# Tuning an antibody against a DUF86 protein

The target is a DUF86 domain-containing protein from Alphaproteobacteria. The site on it is mostly helical, with a short proline- and histidine-containing loop between stretches rich in charged residues.

Target sequence: MADVRDTLDDLALLIARAEHSVTNRTFDELVANDEAYDALTYRLAMIGETCKKSPDEIKARHPHVPWREMATFRNFASHDYFGVDANLVWQAARSLGPVKAIMLEEIARME

The starting binder, an antibody Fv: VH: EVQLVESGGGLVQPGGSLRLSCAASGFTFSSYVMSWVRQAPGKGLEWVSLISSDGTTYYADSVKGRFIISRDNSKNTLYLQMNSLRAEDTAVYYCARDDRDTDLDVWGQGTTVTVSS VL: DIQLTQSPSFLSASVGDRVTITCRASQGSFGSLAWYQQKPGKAPKLLIYGAIDLASGVPSRFSGSGSGTEFKLTISSLQPEDFATYYCQQYNPPTMLTFGQGTRLEIK

The predicted pose of the binder on its target:
Amino acid sequence: MADVRDTLDDLALLIARAEHSVTNRTFDELVANDEAYDALTYRLAMIGETCKKSPDEIKARHPHVPWREMATFRNFASHDYFGVDANLVWQAARSLGPVKAIMLEEIARME
Amino acid sequence: EVQLVESGGGLVQPGGSLRLSCAASGFTFSSYVMSWVRQAPGKGLEWVSLISSDGTTYYADSVKGRFIISRDNSKNTLYLQMNSLRAEDTAVYYCARDDRDTDLDVWGQGTTVTVSS
Amino acid sequence: DIQLTQSPSFLSASVGDRVTITCRASQGSFGSLAWYQQKPGKAPKLLIYGAIDLASGVPSRFSGSGSGTEFKLTISSLQPEDFATYYCQQYNPPTMLTFGQGTRLEIK
């Protein structure tokens, strides 16, 4: 329970940080700022690692979430860094709000 | 041993109805997403519907409004109510366990539905 | 909505051959794709998930690769039991599951 709660808290926090990287910023502004881009790619990679730790029961309640695709975000911090399409990074970051809402809902179920 | 066994297939006229069942055993049924996938004679696989572990349902556009997926976790059983059947619904219907990490990892043997005048 | 297109649709090969089947997605992804094997009269069997990971009990001669819009299934040395139809599949809400049209692999 505490281990699961910590995983959900970490995921919600990482998503909030990824959203912040793209808030009030255009795609062109993101890719022109290599420090902001690198920070976002790292945050997405950590979201991927954290998703792999999430309990199967939670994932089975939310089949509309692309759990398997999110788990592959870890590749951003790997050898494939320069091969990653920046549009996919941008799209991923902008699509995480519903996932964050689900994590907060699941945290509330534990209280 | 993990098993899925479909039943309820048969011959039905266009506009008719049929209810498919899938009996699950060997795993904690209530913890999994479950899917129906069909295959028309000589054709490829087509996803039909899935249901979350807590009962939220999703449908392919081709069956939306005509088919109703449901589950009874107390009986370890998945259902597909098929209404307003059409000739193009003729297929083998498979029940599959949808593991969120490893995709459709367990399949039943299928049950055949034939919609014919 | 994602569409998956497999190539070739039909392939004739000999035992011992190395074969590669390609699946192209209409939209890019980070490498989440499954491969299934189906023999006549049988249910499909999961081979590969996450583009590269072998399902339990699948021989090591099967491998998956690819990312973005192009994914490949490779059989390094074809065995008699590998003659079947192969399907790729992606999971991409709101359309949920999408299958490719299939590739039939036959003995030459």

Every structure and binding outcome here comes from prediction, not from experiment. Binder residues carry a VH or VL prefix, and the rest belong to the target. Numbering runs sequentially along each chain, not by an antibody scheme. Each step is compared with the baseline, the best design so far.

## CDR-L1 and the helix around R68

Can a variant with VL S32→F and VL P93→F out-bind the starting design? No, it is predicted to fall short. VL S32 sits against R68 and E69, and VL P93 against H64. Phenyl rings may crowd these spots, though the variant has no reliable pose to confirm it.

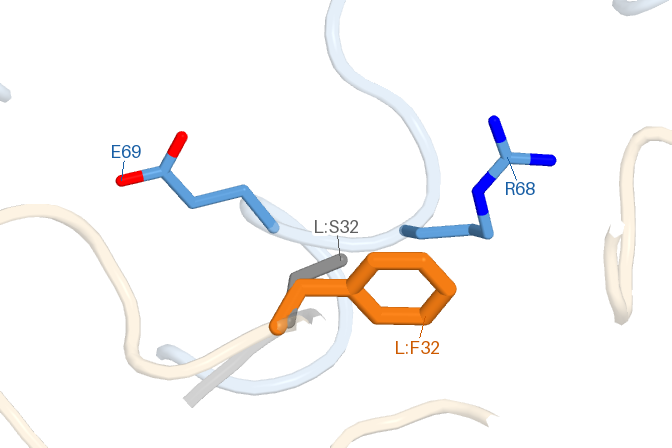
VL S32→F overlaid on the earlier pose, with the old side chain gray, the new one orange, and target R68 and E69 blue. Here and below, any dashes link polar atoms that lie close in one sampled model; some don't hold up in repeat predictions, and the text doesn't count them.

Would binding be better or worse after VH D103→G and VL F30→D? Far worse, in the prediction. VH D103 forms a salt bridge with R68, while VL F30 lies against E69, F73, L88 and A92. Glycine gives up the charge pairing, and aspartate brings an acid to a largely greasy patch; either could be costly.

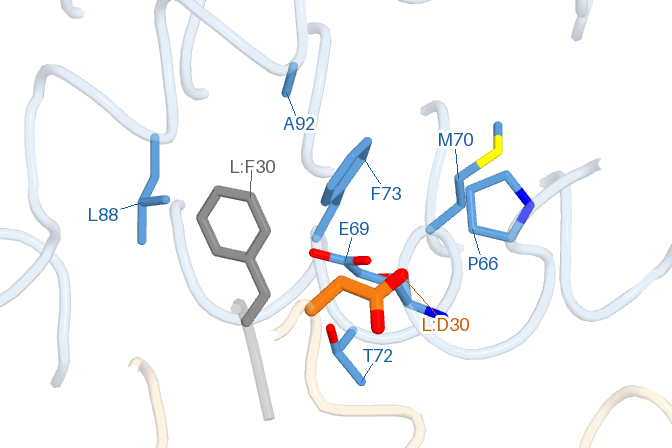
VL F30→D overlaid on the earlier pose, near target E69, F73, L88 and A92.

## The VH loops, from A60 to H64

If VH S53→T and VL S29→V go in, does binding go down? Yes, predicted binding drops sharply. VH S53 hydrogen-bonds to the backbone of A60, whereas VL S29 only grazes E69 and L88. A branched side chain may fit poorly so near the target backbone, but the two effects cannot be separated.

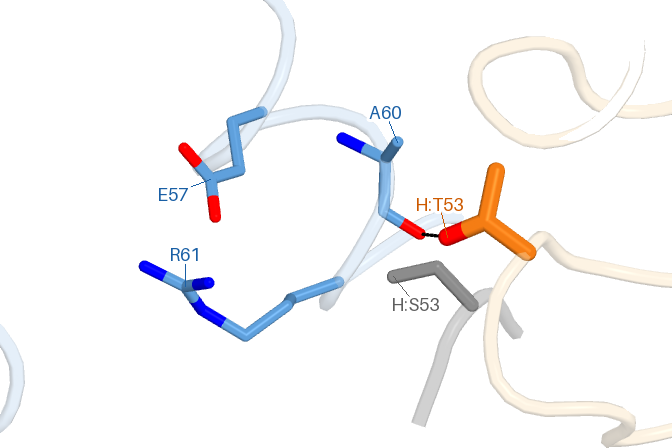
VH S53→T beside target E57, A60 and R61.

Do VH Y58→N, VH R100→W and VL S32→G make a weaker binder? Yes, a much weaker one is predicted. In the baseline, VH Y58 covers P63 and H64, VH R100 runs along K59, A60 and P63, and VL S32 meets R68 and E69. Shrinking two side chains while adding a rigid indole plausibly spoils that fit.

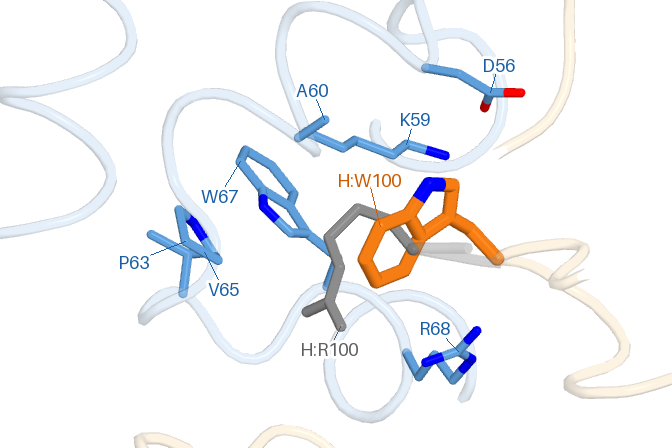
VH R100→W among target K59, A60, P63, W67 and R68.

What's the likely effect of VH L50→I and VH Y58→R? A large loss in predicted binding. Both original residues rest on P63, and the tyrosine also hydrogen-bonds to H64. Proline pairs well with aromatic rings, so a flexible, charged arginine may be a poor substitute, although isoleucine's different branching could matter too.

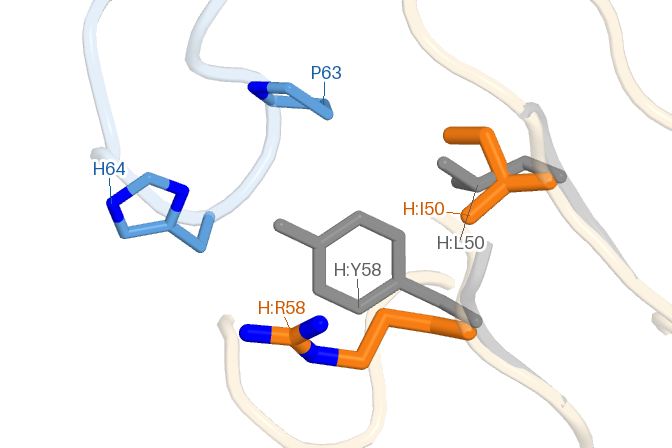
VH Y58→R and VH L50→I overlaid on the earlier pose at target P63 and H64.

Do VH D54→N and VH R100→Q weaken the interaction? No, the modelled interaction tightens greatly, and both join the baseline. VH N54 leans on R61 as the aspartate did. VH Q100 keeps a backbone hydrogen bond with R68 and fits against K59, P63 and now W67, while VL F30 loses its bond to T72. The old arginine held a positive charge close to R68, so relieving that repulsion is a plausible reason, though neither substitution is tested alone.

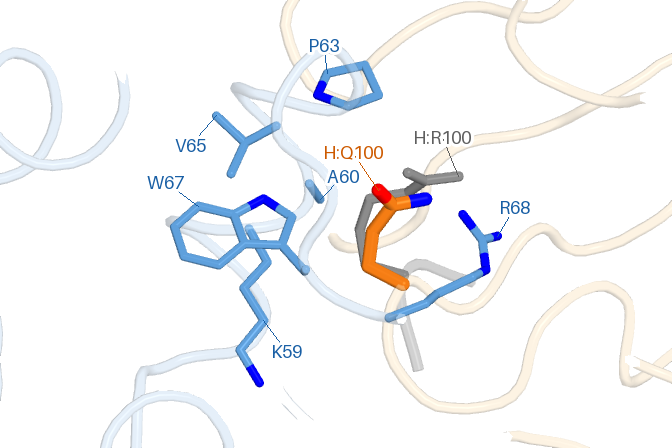
VH R100→Q with target K59, P63, W67 and R68.

## The flanks at R61 and N75

Can the variant with VH S53→N and VL I52→Y out-bind the baseline? Yes, it is predicted to, and it becomes the new baseline. VH N53 keeps the main-chain bond with A60 and adds hydrogen bonds to the backbone of E57 and R61, probably helped by the amide's longer reach. VL Y52 touches H79, as isoleucine did.

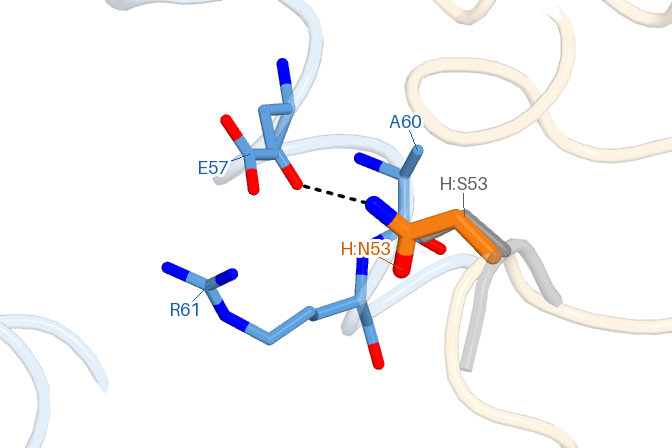
VH S53→N alongside target E57, A60 and R61.

Would the antibody bind better or worse after VL G31→Q, VL Y52→I and VL M96→F? Better, by the prediction, and all three carry forward. Where glycine only skimmed the surface, VL Q31 rests on T72 and hydrogen-bonds to N75. VL F96 reaches H64 as well as P63, and the restored VL I52 leaves H79 to brush N75. Nearby, VL F30 trades packing with E69 and V89 for T72 and N75. The gain may come from fuller coverage of the helix, the loop or both.

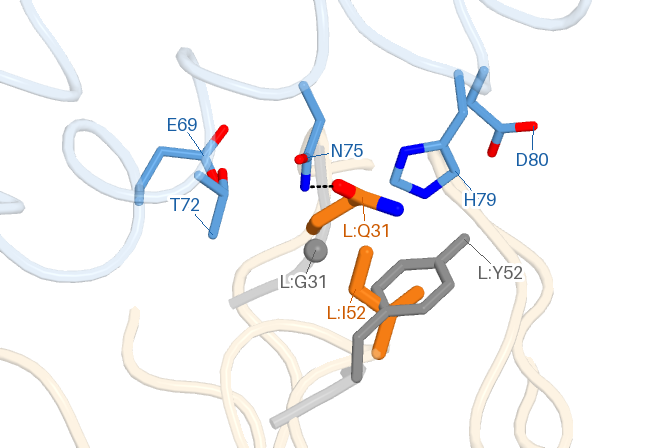
VL G31→Q and VL Y52→I near target T72, N75 and H79.

If VH N53→S and VL Q31→G are introduced, does binding go down? Yes, it is predicted to drop. These reversions remove the hydrogen bonds to E57, R61 and N75, which supports the idea that at least one of the two amides is useful. Both stay in the baseline.

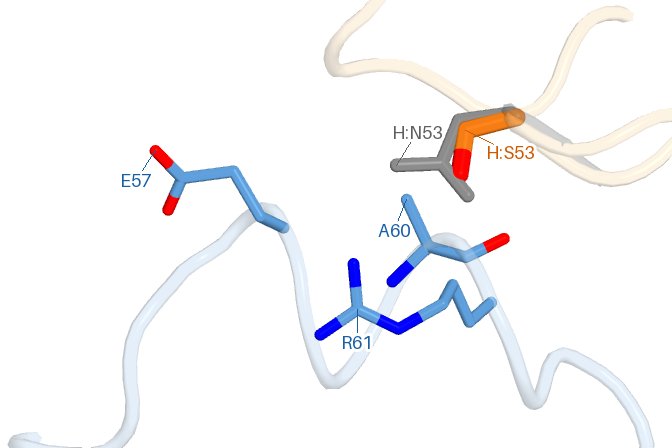
VH N53→S next to target E57, A60 and R61.

## Around R68 and the P63 loop

Do VH D103→S and VL Q89→S make this a weaker binder? No, predicted binding is about the same, and the baseline stands. The VH D103 salt bridge to R68 disappears, as does a faint contact from VL Q89. A new backbone hydrogen bond from VH T102 to R68 may compensate, and VH D98 still offers a negative charge.

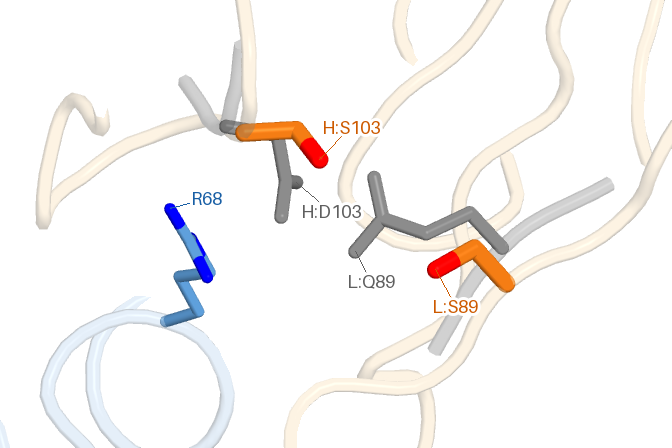
VH D103→S and VL Q89→S around target R68.

What should we expect from VH N53→I and VL Y91→K? A large predicted loss of binding. Isoleucine cannot make the side-chain hydrogen bonds of VH N53. VL Y91 bonds to the backbone of P63 and lies against R68, where lysine would put one positive charge beside another.

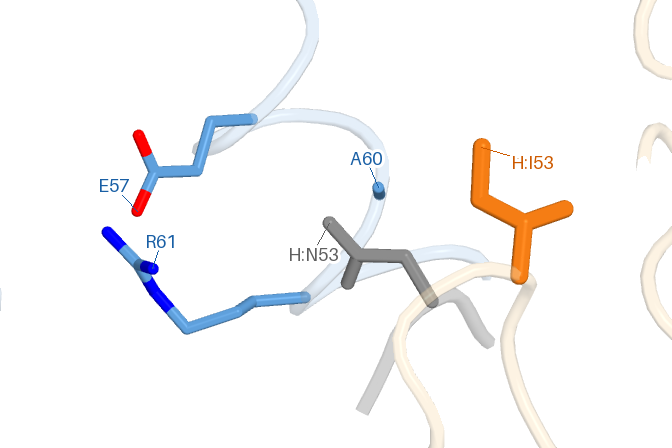
VH N53→I with target E57, A60 and R61.

Do VL Y91→K and VL F96→P weaken the interaction? Yes, severely, according to the prediction. The baseline's two rings together cover P63, H64 and R68. The variant cannot be placed with confidence, but lost aromatic surface, repulsion from R68 and a proline-strained CDR-L3 are all possible causes.

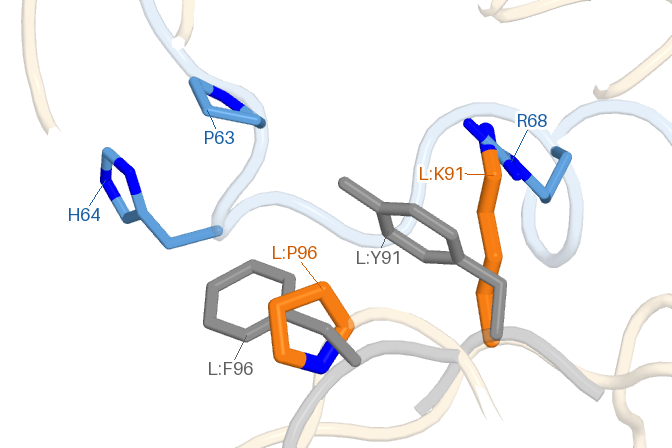
VL Y91→K and VL F96→P overlaid on the earlier pose by target P63, H64 and R68.

Can a design with VH D101→G, VL S32→I and VL Y91→N beat the baseline? No, its predicted binding falls far short. Glycine removes an acid from beside D56, but also the salt bridge to K59. Isoleucine may crowd E69, which VL S32 sits against, and asparagine is probably too short to reach the P63 backbone as tyrosine does.

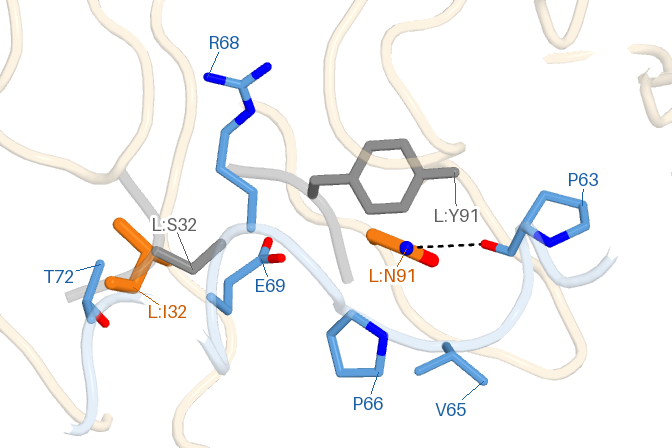
VL S32→I and VL Y91→N near target P63, R68 and E69.

## The rim at E57, H64 and N75

Is binding better or worse after VH S31→R, VH Y58→R and VL Q31→L? Much worse, as modelled. A long cation replaces the small serine against E57, P63 loses the VH Y58 ring, and leucine cannot reproduce glutamine's hydrogen bond to N75. Arginine at VH 58 again accompanies a loss, though it may not be the cause.

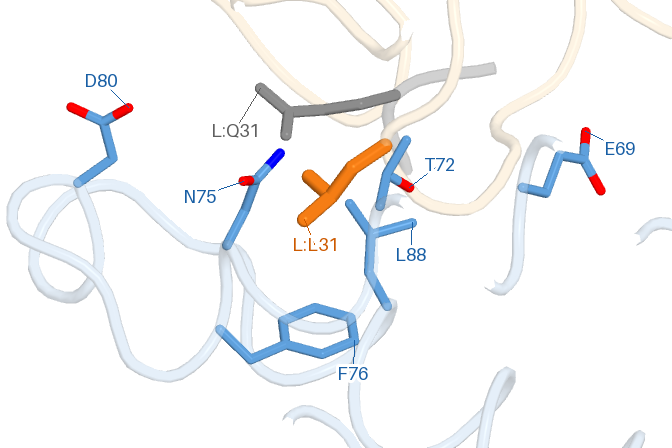
VL Q31→L among target T72, N75 and F76.

With VH N53→Q and VL P93→H, does binding go down? Yes, the prediction shows a steep drop. Glutamine keeps the amide, but its extra carbon could misalign the bonds to E57 and R61. Histidine replaces a proline that touches H64 and may help shape CDR-L3.

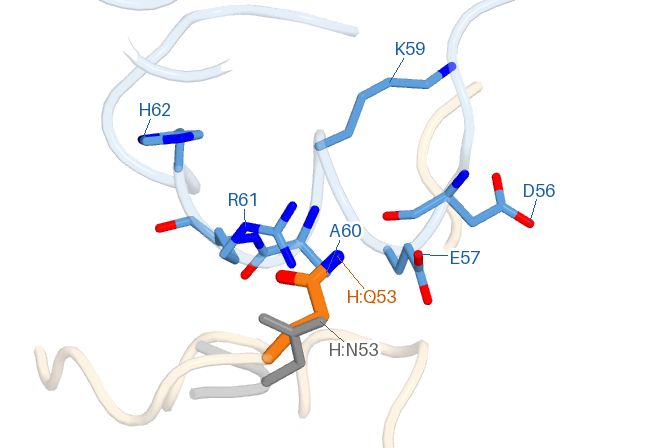
VH N53→Q overlaid on the earlier pose beside target E57, A60 and R61.

## The VL aromatic contacts

Do VH L50→P and VL Y91→S make a weaker binder? Yes, weaker in the prediction. VL S91 hydrogen-bonds to R68 but gives up tyrosine's bond to P63. VH P50, VH Y58 and VL F96 all lose their hold on P63 too, which suggests that a new polar contact cannot make up for a loosened pocket.

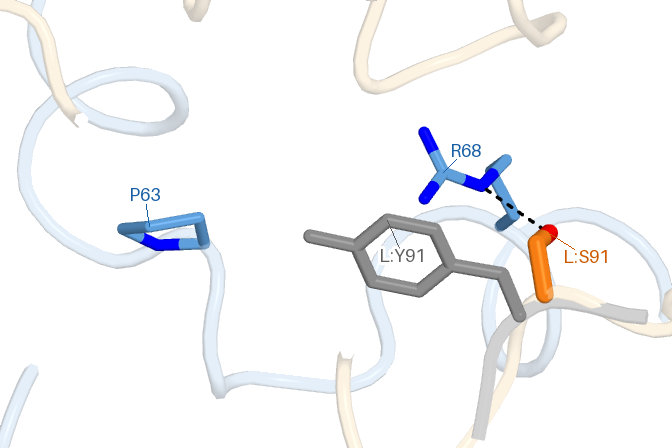
VL Y91→S with target P63 and R68.

What's the likely effect of VL S29→E, VL F30→A and VL Y91→F? A large fall in predicted binding. Alanine removes the ring spanning T72, F73, N75, F76 and L88, phenylalanine lacks the hydroxyl for bonding to P63, and glutamate adds an acid near E69. The binder shifts on the target, and none of the three positions keeps a stable contact.

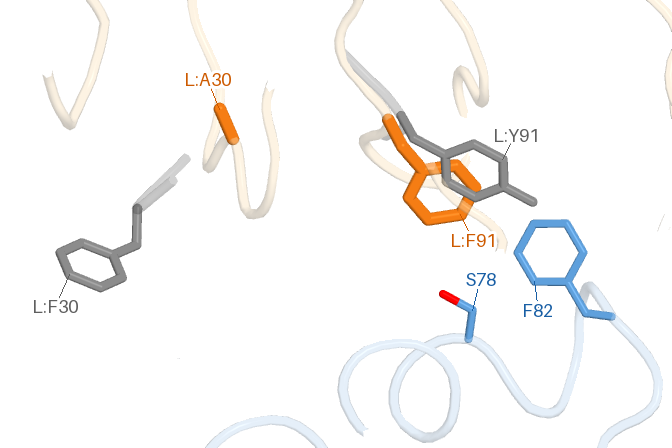
VL F30→A and VL Y91→F, with the old binder overlaid on the new pose, near target S78 and F82.

## The whole interface

The best design carries VH S53→N, VH D54→N, VH R100→Q, VL G31→Q and VL M96→F. It is predicted to bind far better than the start, with a confidently modelled interface.

Its sequence: VH: EVQLVESGGGLVQPGGSLRLSCAASGFTFSSYVMSWVRQAPGKGLEWVSLISNNGTTYYADSVKGRFIISRDNSKNTLYLQMNSLRAEDTAVYYCARDDQDTDLDVWGQGTTVTVSS VL: DIQLTQSPSFLSASVGDRVTITCRASQGSFQSLAWYQQKPGKAPKLLIYGAIDLASGVPSRFSGSGSGTEFKLTISSLQPEDFATYYCQQYNPPTFLTFGQGTRLEIK

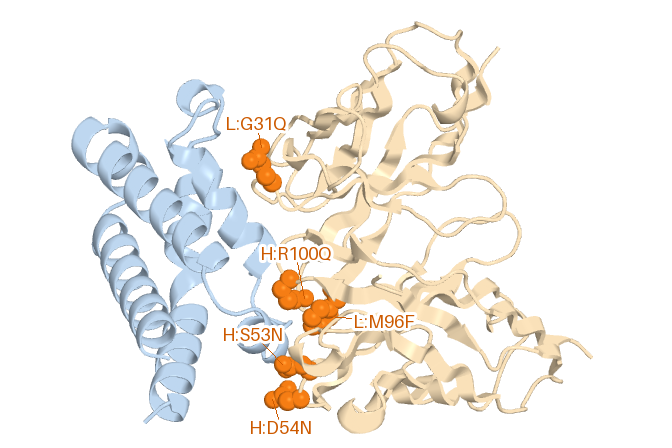
The final complex, with the target pale blue, the binder pale orange and side chains that differ from the start as orange spheres.

The predictions favor a nonpolar, aromatic cradle for the P63–H64 loop, built from VH V33, VH L50, VH Y58, VL P93 and VL F96, with VL Y91 bonding to the loop's backbone. They also favor a ring at VL 30 against F73, F76 and L88.

Around these, the preferred side chains are polar: asparagine at VH 53 for the backbone of E57 and R61, glutamine at VL 31 for N75, and neutral amides at VH 54 and VH 100. Acids at VH 98 and VH 101 pair with R68 and K59, while the one at VH 103 appears replaceable.

Because the substitutions come in groups, these preferences are inferences. On that footing, the predictions argue against positive charge beside R68, bulk at VL 32, a β-branched or longer side chain in place of VH N53, and removing the rings at VH 58, VL 30 or VL 91.